Shaping a nanobody against lumazine synthase

The site on 6,7-dimethyl-8-ribityllumazine synthase posed a mixed chemical problem. A helix ran beside a beta strand, and between them they presented aliphatic side chains, acidic groups and backbone polar groups. A binder had to cover the greasy parts while finding partners for any polar atoms it took away from water.

The target sequence: MSTADAPEAEVPDVPGPAPRILLIRAPYYRQIVDGMTDAAVLLLGRANATVETVDVAGAFELPQALAIALRGRTRYDGYVALGCVVRGETDHYDFICDSAMNGLMQVAIDYAAPLGTALLTVDTLAQAEARSAETGSNKGAEAASACLRQIALARRLGAA

The starting nanobody: QVQLQESGGGLVQAGGSLRLSCAASEHTHTILTMGWFRQAPGKEREFVAAIRWYDGSTYYADSVKGRFTISRDNAKRTQYLQMSSLKPEDTAVYYCAARKSTILYDSEEEYDYWGQGTQVTVSS

Predicted starting complex, target first:
């Protein structure tokens, strides 16, 4: 896959019933995560998906929250995880980023859970702002699109 | 902490109009649906209308369709209920409510935040 900048996120075609999505947020950098939230909710709405949100304290809690949600009573078709970690503003940047990203992957694999992620791991706040703006490439929209593609895959293969 | 504040209630004659407003104490991008419920004396609280924040989609109780219009102002983060052709049976305390979900439900137990209520009295 090319590393060139992705085009504007497309709204995937998802067969079957309207997807129910849980949007899990680590809104420590509130404006950044809000920008990703707005774009994700808009894209999911265009796909006729419904969205519910839950907030956790930080990026480290994202995989734990995903696991809690997957063991809960509410059945969601897919999950979107949003967060932001800035290197110069946290004492444990590498640990938090590695733990959150690896944790999300492992939980999603263990449960075969459709998951889109936008955990921004950046050197500066300006880099995060560029990726969460109303216009341009918004990582929240990309995570929502990825989530919908995984739901579609699960449904086509009879795993959902 | 999210607090919802209603305004615009009052006394009006049958056939008249009122506009209710509801603002949140703080902007939260996780409030995805807002709505109105009402409670007449001695009755249970009942659904009136709801609006999905991001696209403005609406849902109305049958008893108010065609007479009430729910809307929102994104810039002010405020929702409105325009009430027209008011009847004495519309007399109630009107409550603003909000959800952290895009689903437009008419069940009060699905709403996460509630206002204090504003009185609407329609005289015959």
């Amino acid at each position: 896959m090319s590393t060139a900048d992705a085009p504007e996120a497309e709204v995937p075609d998802v067969p079957g019933p309207a997807p129910r999505i849980l949007l899990i947020r680590a809104p420590y950098y509130r404006q950044i995560v809000d920008g990703m939230t707005d774009a994700a909710v808009l894209l999911l709405g265009r796909a006729n998906a419904t969205v519910e949100t839950v907030d956790v304290a930080g990026a480290f809690e994202l995989p734990q929250a995903l696991a809690i949600a997957l063991r809960g009573r509410t059945r969601y078709d897919g999950y979107v995880a949003l967060g932001c970690v800035v290197r110069g503003e946290t004492d444990h940047y590498d640990f938090i980023c590695d733990s959150a990203m690896n944790g999300l992957m492992q939980v999603a694999i263990d449960y075969a859970a459709p998951l889109g992620t936008a955990l921004l791991t950046v050197d500066t706040l300006a880099q995060a702002e560029a990726r969460s703006a109303e216009t341009g490439s918004n990582k929240g929209a990309e995570a929502a699109s990825a989530c919908l593609r995984q739901i579609a895959l699960a449904r086509r293969l009879g795993a959902a | 902490q999210v607090q919802l504040q209603e305004s615009g209630g009052g006394l009006v004659q049958a056939g008249g109009s009122l506009r209710l407003s509801c603002a949140a104490s703080e902007h939260t991008h996780t409030i995805l649906t807002m709505g109105w419920f009402r409670q007449a004396p001695g009755k249970e609280r009942e659904f009136v209308a709801a609006i999905r924040w991001y696209d403005g989609s609406t849902y109305y109780a049958d008893s108010v369709k065609g007479r009430f219009t729910i809307s929102r102002d994104n810039a002010k983060r405020t929702q409105y209920l325009q009430m027209s052709s008011l009847k004495p049976e519309d007399t109630a305390v009107y409550y603003c409510a909000a959800r952290k979900s895009t689903i437009l439900y008419d069940s009060e137990e699905e709403y996460d935040y509630w206002g204090q209520g504003t009185q609407v009295t329609v005289s015959s």

Residues are numbered sequentially along each chain, not by an antibody scheme. All structures and binding effects here were predicted by computation, and none is an experimental finding.

1. T30W enlarged a CDR1 threonine that rested against the target's Arg25 and Thr53. Predicted affinity was essentially unchanged, and the starting design remained the running best. The tryptophan touched the same residues and added a backbone hydrogen bond to Thr53, which the binder's Leu32 now also reached. There was evidently room for a large ring, but little reward for it.

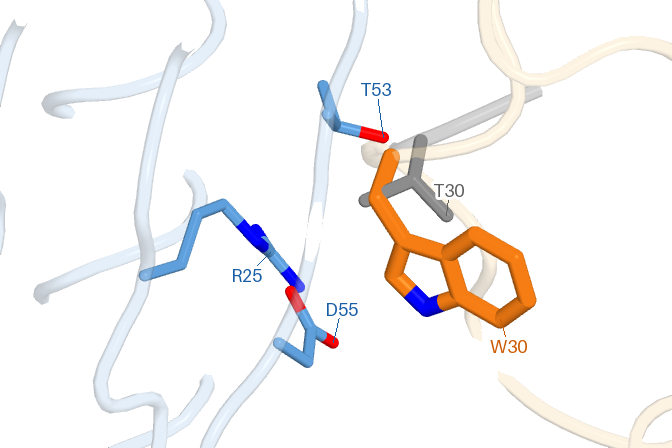
T30W near target Arg25, Thr53 and Asp55, with the old side chain gray, the new one orange and target residues blue. Dashes in these pictures mark polar contacts in a single prediction; the discussion ignores those that don't recur across predictions.

2. S101T added a methyl group to a CDR3 serine that hydrogen-bonded to the backbone of target Val51 and lay against Glu52. Predicted affinity fell sharply, and the mutation was dropped. No reliable binding geometry emerged. Since threonine keeps the hydroxyl, the likely trouble was its branch, which may have crowded the target strand or strained the loop.

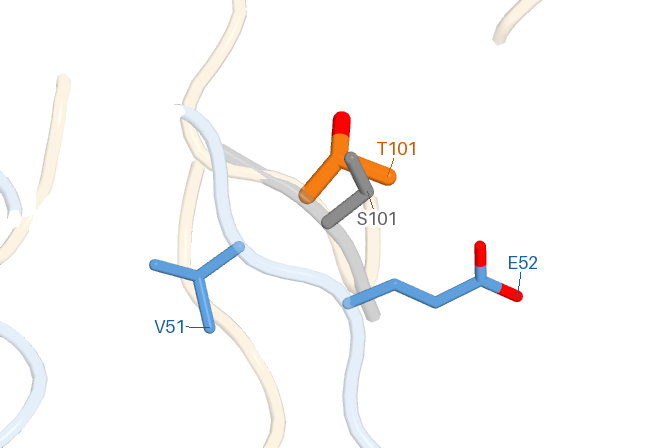
S101T beside target Val51 and Glu52.

3. T30M/K100R changed the threonine next to target Arg25 and Thr53, along with a CDR3 lysine whose backbone paired with that of Thr53. The pair was predicted to strengthen binding and became the running best. Met30 made a backbone hydrogen bond to Thr53 and touched Asp55. Arg100 kept the backbone pairing, added a hydrogen bond to Thr53's backbone and formed a salt bridge with target Glu52, though the binder's Ser101 lost its bond to Val51. A guanidinium suits this acidic strand, but neither mutation could be credited alone.

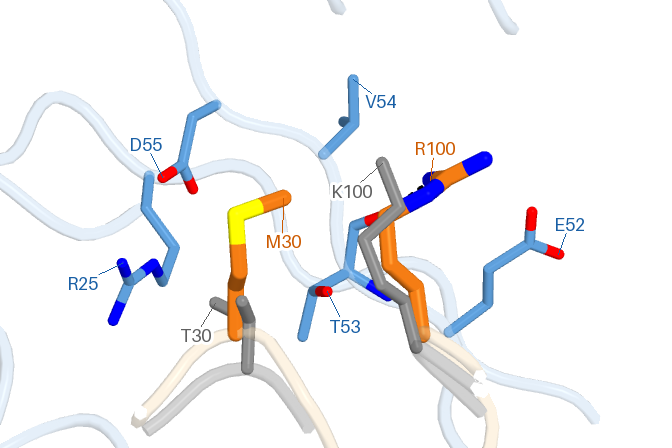
T30M/K100R with target Arg25, Glu52, Thr53, Val54 and Asp55.

4. M30W replaced the methionine that touched target Asp55 and bonded through its backbone to Thr53. Predicted affinity held about level, so Met30 stayed. The tryptophan kept that bond and leaned on Arg25 and Thr53. The binder's Arg100 gained a salt bridge with Asp55, while its Arg77 lost one with target Asp38, so gains and losses may have cancelled.

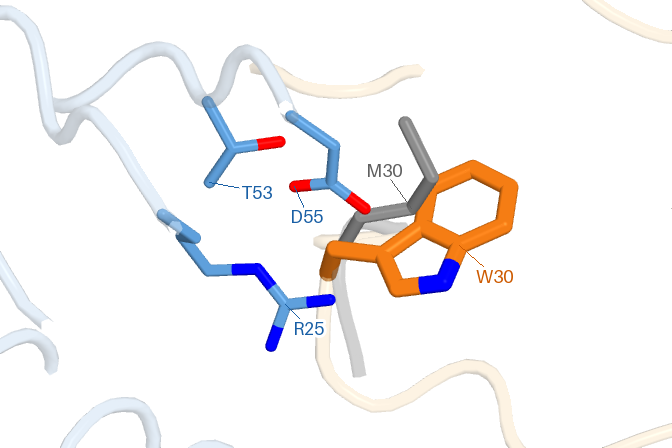
M30W near target Arg25, Thr53 and Asp55.

5. L32M/S101A altered the CDR1 leucine that covered target Val41, Val51 and Thr53, and the serine that now only grazed Val51 and Glu52. Together they were predicted to weaken binding greatly and were discarded. The complex could not be modelled with confidence. Methionine may have fitted the valine patch less snugly, or the loop may have needed the serine hydroxyl; the round could not separate these possibilities.

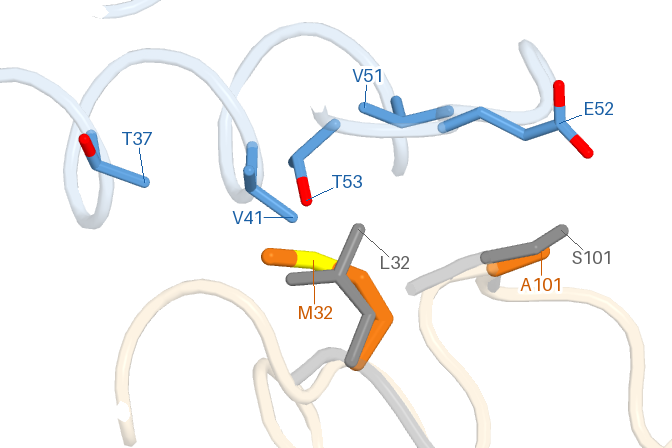
L32M/S101A with target Thr37, Val41, Val51, Glu52 and Thr53.

6. Y54R exchanged the CDR2 tyrosine that lay across Val41, Leu42 and Gly45 of the target helix. Predicted affinity dropped steeply, and the tyrosine was kept. The variant had no convincing docked arrangement. A glycine leaves a shallow, open spot on a helix where a flat ring can settle, and a flexible, charged side chain was probably a poor substitute there.

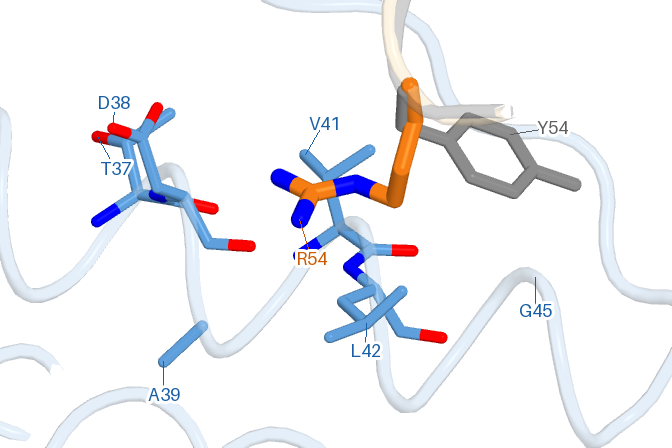
Y54R laid onto the earlier design's pose, near target Asp38, Val41, Leu42 and Gly45.

7. M30S shortened the methionine that reached target Asp55 and made a backbone hydrogen bond to Thr53. Predicted affinity rose, making this the running best. Ser30 kept only the backbone bond, while the binder's His29 settled against target Asp38 and its Ser101 against Glu52. Side-chain packing at position 30 seemed dispensable, and a small polar residue may have let its neighbours seat better.

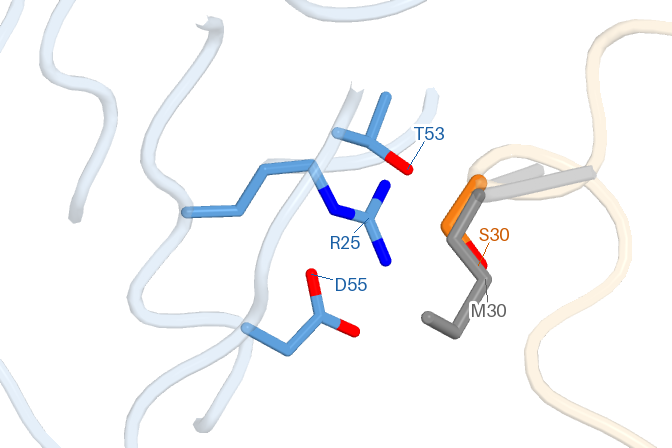
M30S near target Arg25, Thr53 and Asp55.

8. R100Y replaced an arginine that rested on target Thr53 and bonded to its backbone through both main chain and side chain. This was predicted to weaken binding, so Arg100 remained. Tyrosine preserved only the main-chain pairing. The ring apparently could not reproduce arginine's hydrogen bonding, and it brought no positive charge to an acidic neighbourhood.

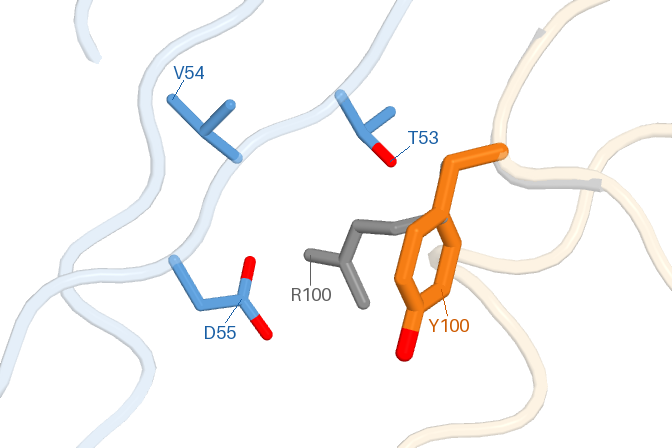
R100Y beside target Thr53, Val54 and Asp55.

9. R99T changed a CDR3 arginine that had no persistent contact with the target. The mutation was predicted to strengthen binding and joined the running best. Thr99 made no lasting contact either, and the binder's Ser101 eased away from target Glu52. The contacts did not explain the gain; an effect on loop conformation was one possibility.

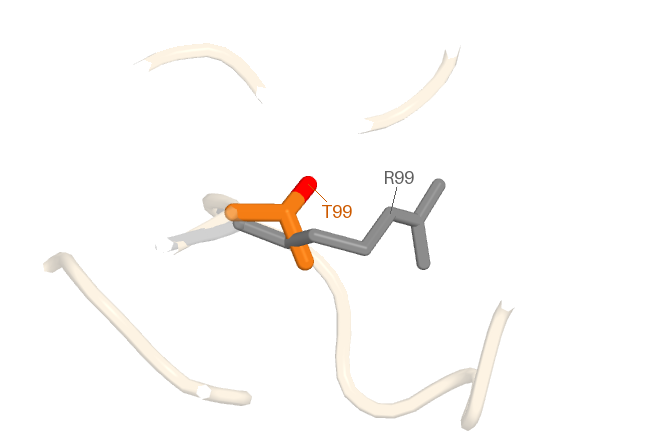
R99T, with no target residue close enough to be drawn.

10. H29Y/R100H changed the CDR1 histidine that touched target Asp34 and Asp38 and hydrogen-bonded to the latter, plus the arginine that now engaged Thr53 and formed a salt bridge with Asp55. Predicted affinity fell a long way, and neither was kept. Tyr29 touched both aspartates but lacked the hydrogen bond. His100 still bonded to Thr53 but lost the salt bridge. Either lost link to a carboxylate could have been costly.

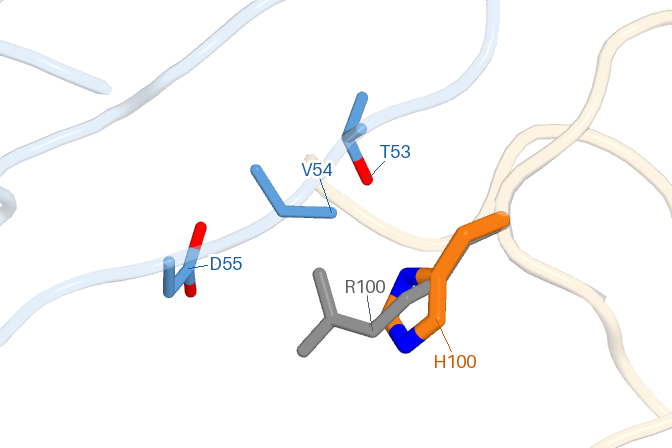
R100H, from the H29Y/R100H pair, beside target Thr53, Val54 and Asp55.

11. Y54W/S101R enlarged both the tyrosine on target Val41, Leu42 and Gly45 and the serine skimming Val51 and Glu52. The prediction was for much weaker binding, and the running best stood. No dependable complex was obtained. Having fared badly with threonine, position 101 was a plausible culprit, but the larger ring at 54 could also have misfitted.

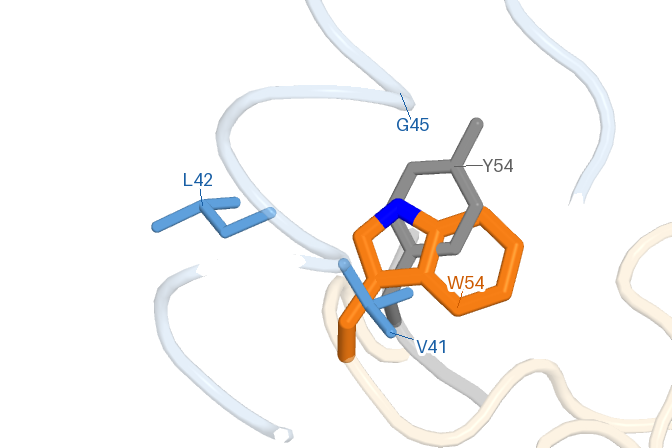
Y54W, from the Y54W/S101R pair, near target Val41, Leu42 and Gly45.

12. T102Y replaced a CDR3 threonine that nestled against target Val51 and bonded to its backbone through both main chain and hydroxyl. Predicted affinity plunged, and the mutation was set aside. The binder could no longer be placed with confidence. Tyrosine carries its hydroxyl much too far out to make the same bond, and its ring probably obstructed the close approach of the two backbones.

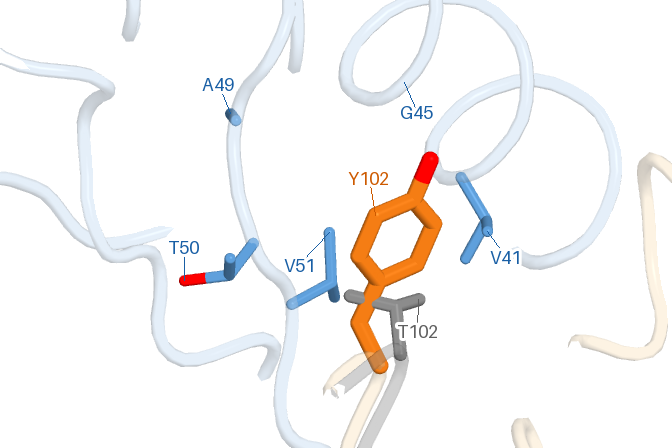
T102Y laid onto the earlier design's pose, near target Val41, Gly45, Ala49, Thr50 and Val51.

13. R100I/T102S changed the arginine linking target Thr53 and Asp55 and the threonine bonded to Val51. The combination was predicted to weaken binding severely and was not carried forward. Ser102 retained the threonine's contacts. Ile100 kept the backbone pairing and touched Glu52, but lost the side-chain hydrogen bond and salt bridge. That pointed toward position 100, although the missing methyl at 102 could have contributed.

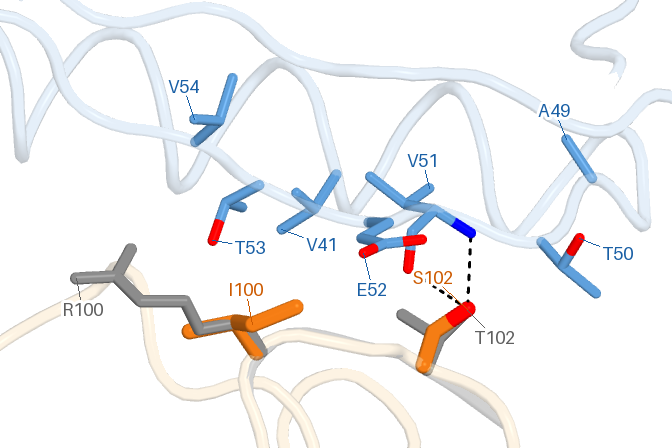
R100I/T102S with target Val41, Thr50, Val51, Glu52 and Thr53.

14. H29R/S30T altered the histidine at target Asp34 and Asp38 and the serine whose backbone bonded to Thr53. Predicted affinity fell heavily, leaving the running best unchanged. Arg29 formed a salt bridge with Asp38, but Thr30 lost the backbone bond and merely brushed the target. The binder's Leu32 left Val41, its Tyr54 left Leu42, and its Arg100 lost a hydrogen bond to Thr53. The new ion pair seemed to come with a loosening of the wider interface.

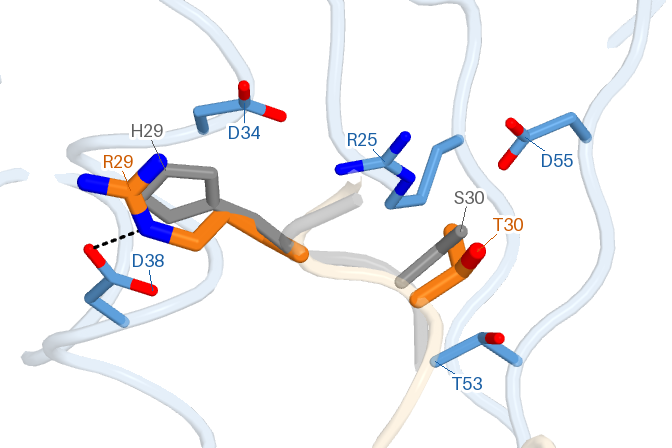
H29R/S30T with target Arg25, Asp34, Asp38, Thr53 and Asp55.

15. S30L put a larger, nonpolar side chain on the serine that made a backbone bond to target Thr53. Predicted affinity fell, and serine was retained. Leu30 kept the bond and pressed against Thr53 and Asp55, while the binder's Arg100 lost its salt bridge to Asp55. Leucine may have competed for that spot, though bulk alone was no explanation, since tryptophan had coexisted with the bridge.

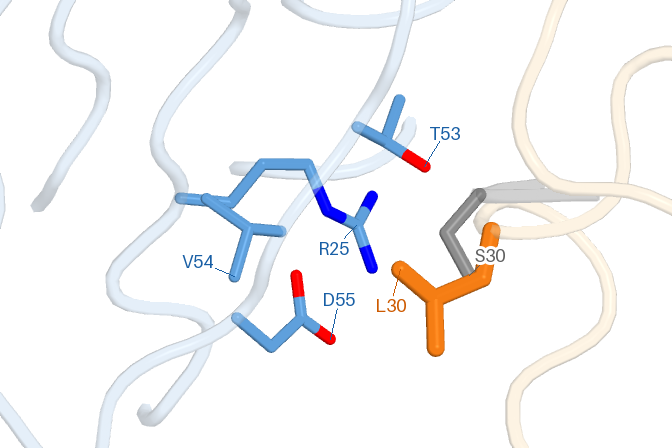
S30L near target Arg25, Thr53, Val54 and Asp55.

16. S30N/T102L replaced the serine bonded to target Thr53 and the threonine bonded to Val51. Binding was predicted to weaken greatly, and both were rejected. Modelling gave no trustworthy complex. Leucine, like tyrosine, lacked a short-reach hydroxyl for the Val51 backbone, which made it the likelier cause, but asparagine was never tested alone.

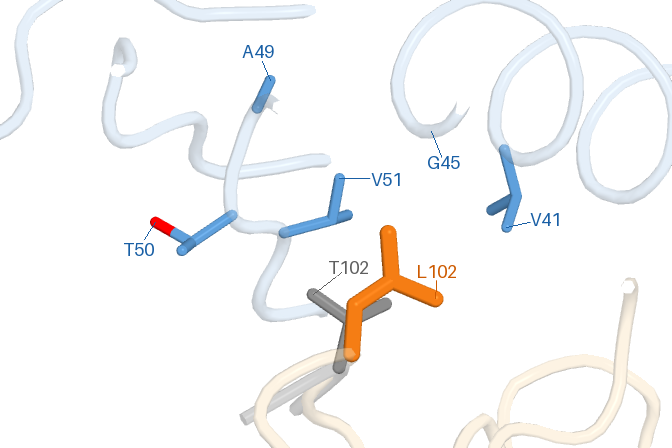
T102L, from the S30N/T102L pair, near target Val41, Gly45, Ala49, Thr50 and Val51.

The best design overall came from round 9. It carried T30S/R99T/K100R and was predicted to bind far more strongly than the start, with a confidently modelled interface.

Its sequence: QVQLQESGGGLVQAGGSLRLSCAASEHTHSILTMGWFRQAPGKEREFVAAIRWYDGSTYYADSVKGRFTISRDNAKRTQYLQMSSLKPEDTAVYYCAATRSTILYDSEEEYDYWGQGTQVTVSS

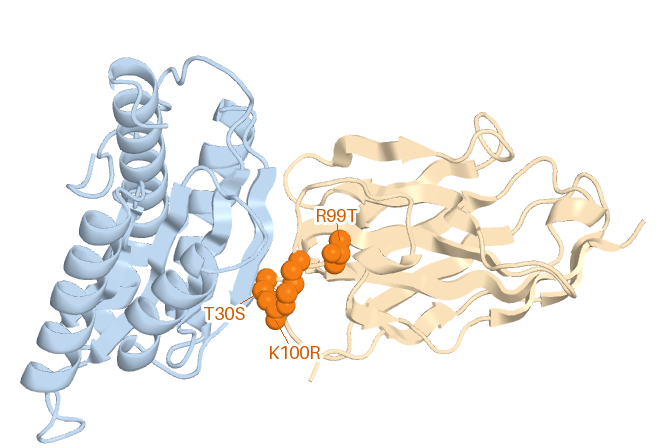
The final complex, with the target pale blue, the binder pale orange and side chains that differ from the start as orange spheres.

The predictions favored a binder whose CDR3 paired with the target strand, using the backbones of positions 100 and 102 against target Thr53 and Val51. They favored arginine at 100, within reach of the strand's carboxylates, serine at 101, and threonine at 102, with its hydroxyl on the Val51 backbone. The binder's Ile103 rested on target Thr50 but was never varied, and threonine was preferred to arginine at 99 for reasons the interface did not reveal.

On the CDR1 and CDR2 side, the favored design kept His29 bonded to target Asp38, a small serine at 30, Leu32 over the target's valines, and the ring of Tyr54 across target Val41, Leu42 and Gly45. The support for His29 and Leu32 came only from paired mutations. The predictions argued against branching at 101, bulk at 102, arginine at 54 and giving up the arginine at 100, and they offered no reward for extra packing at 30.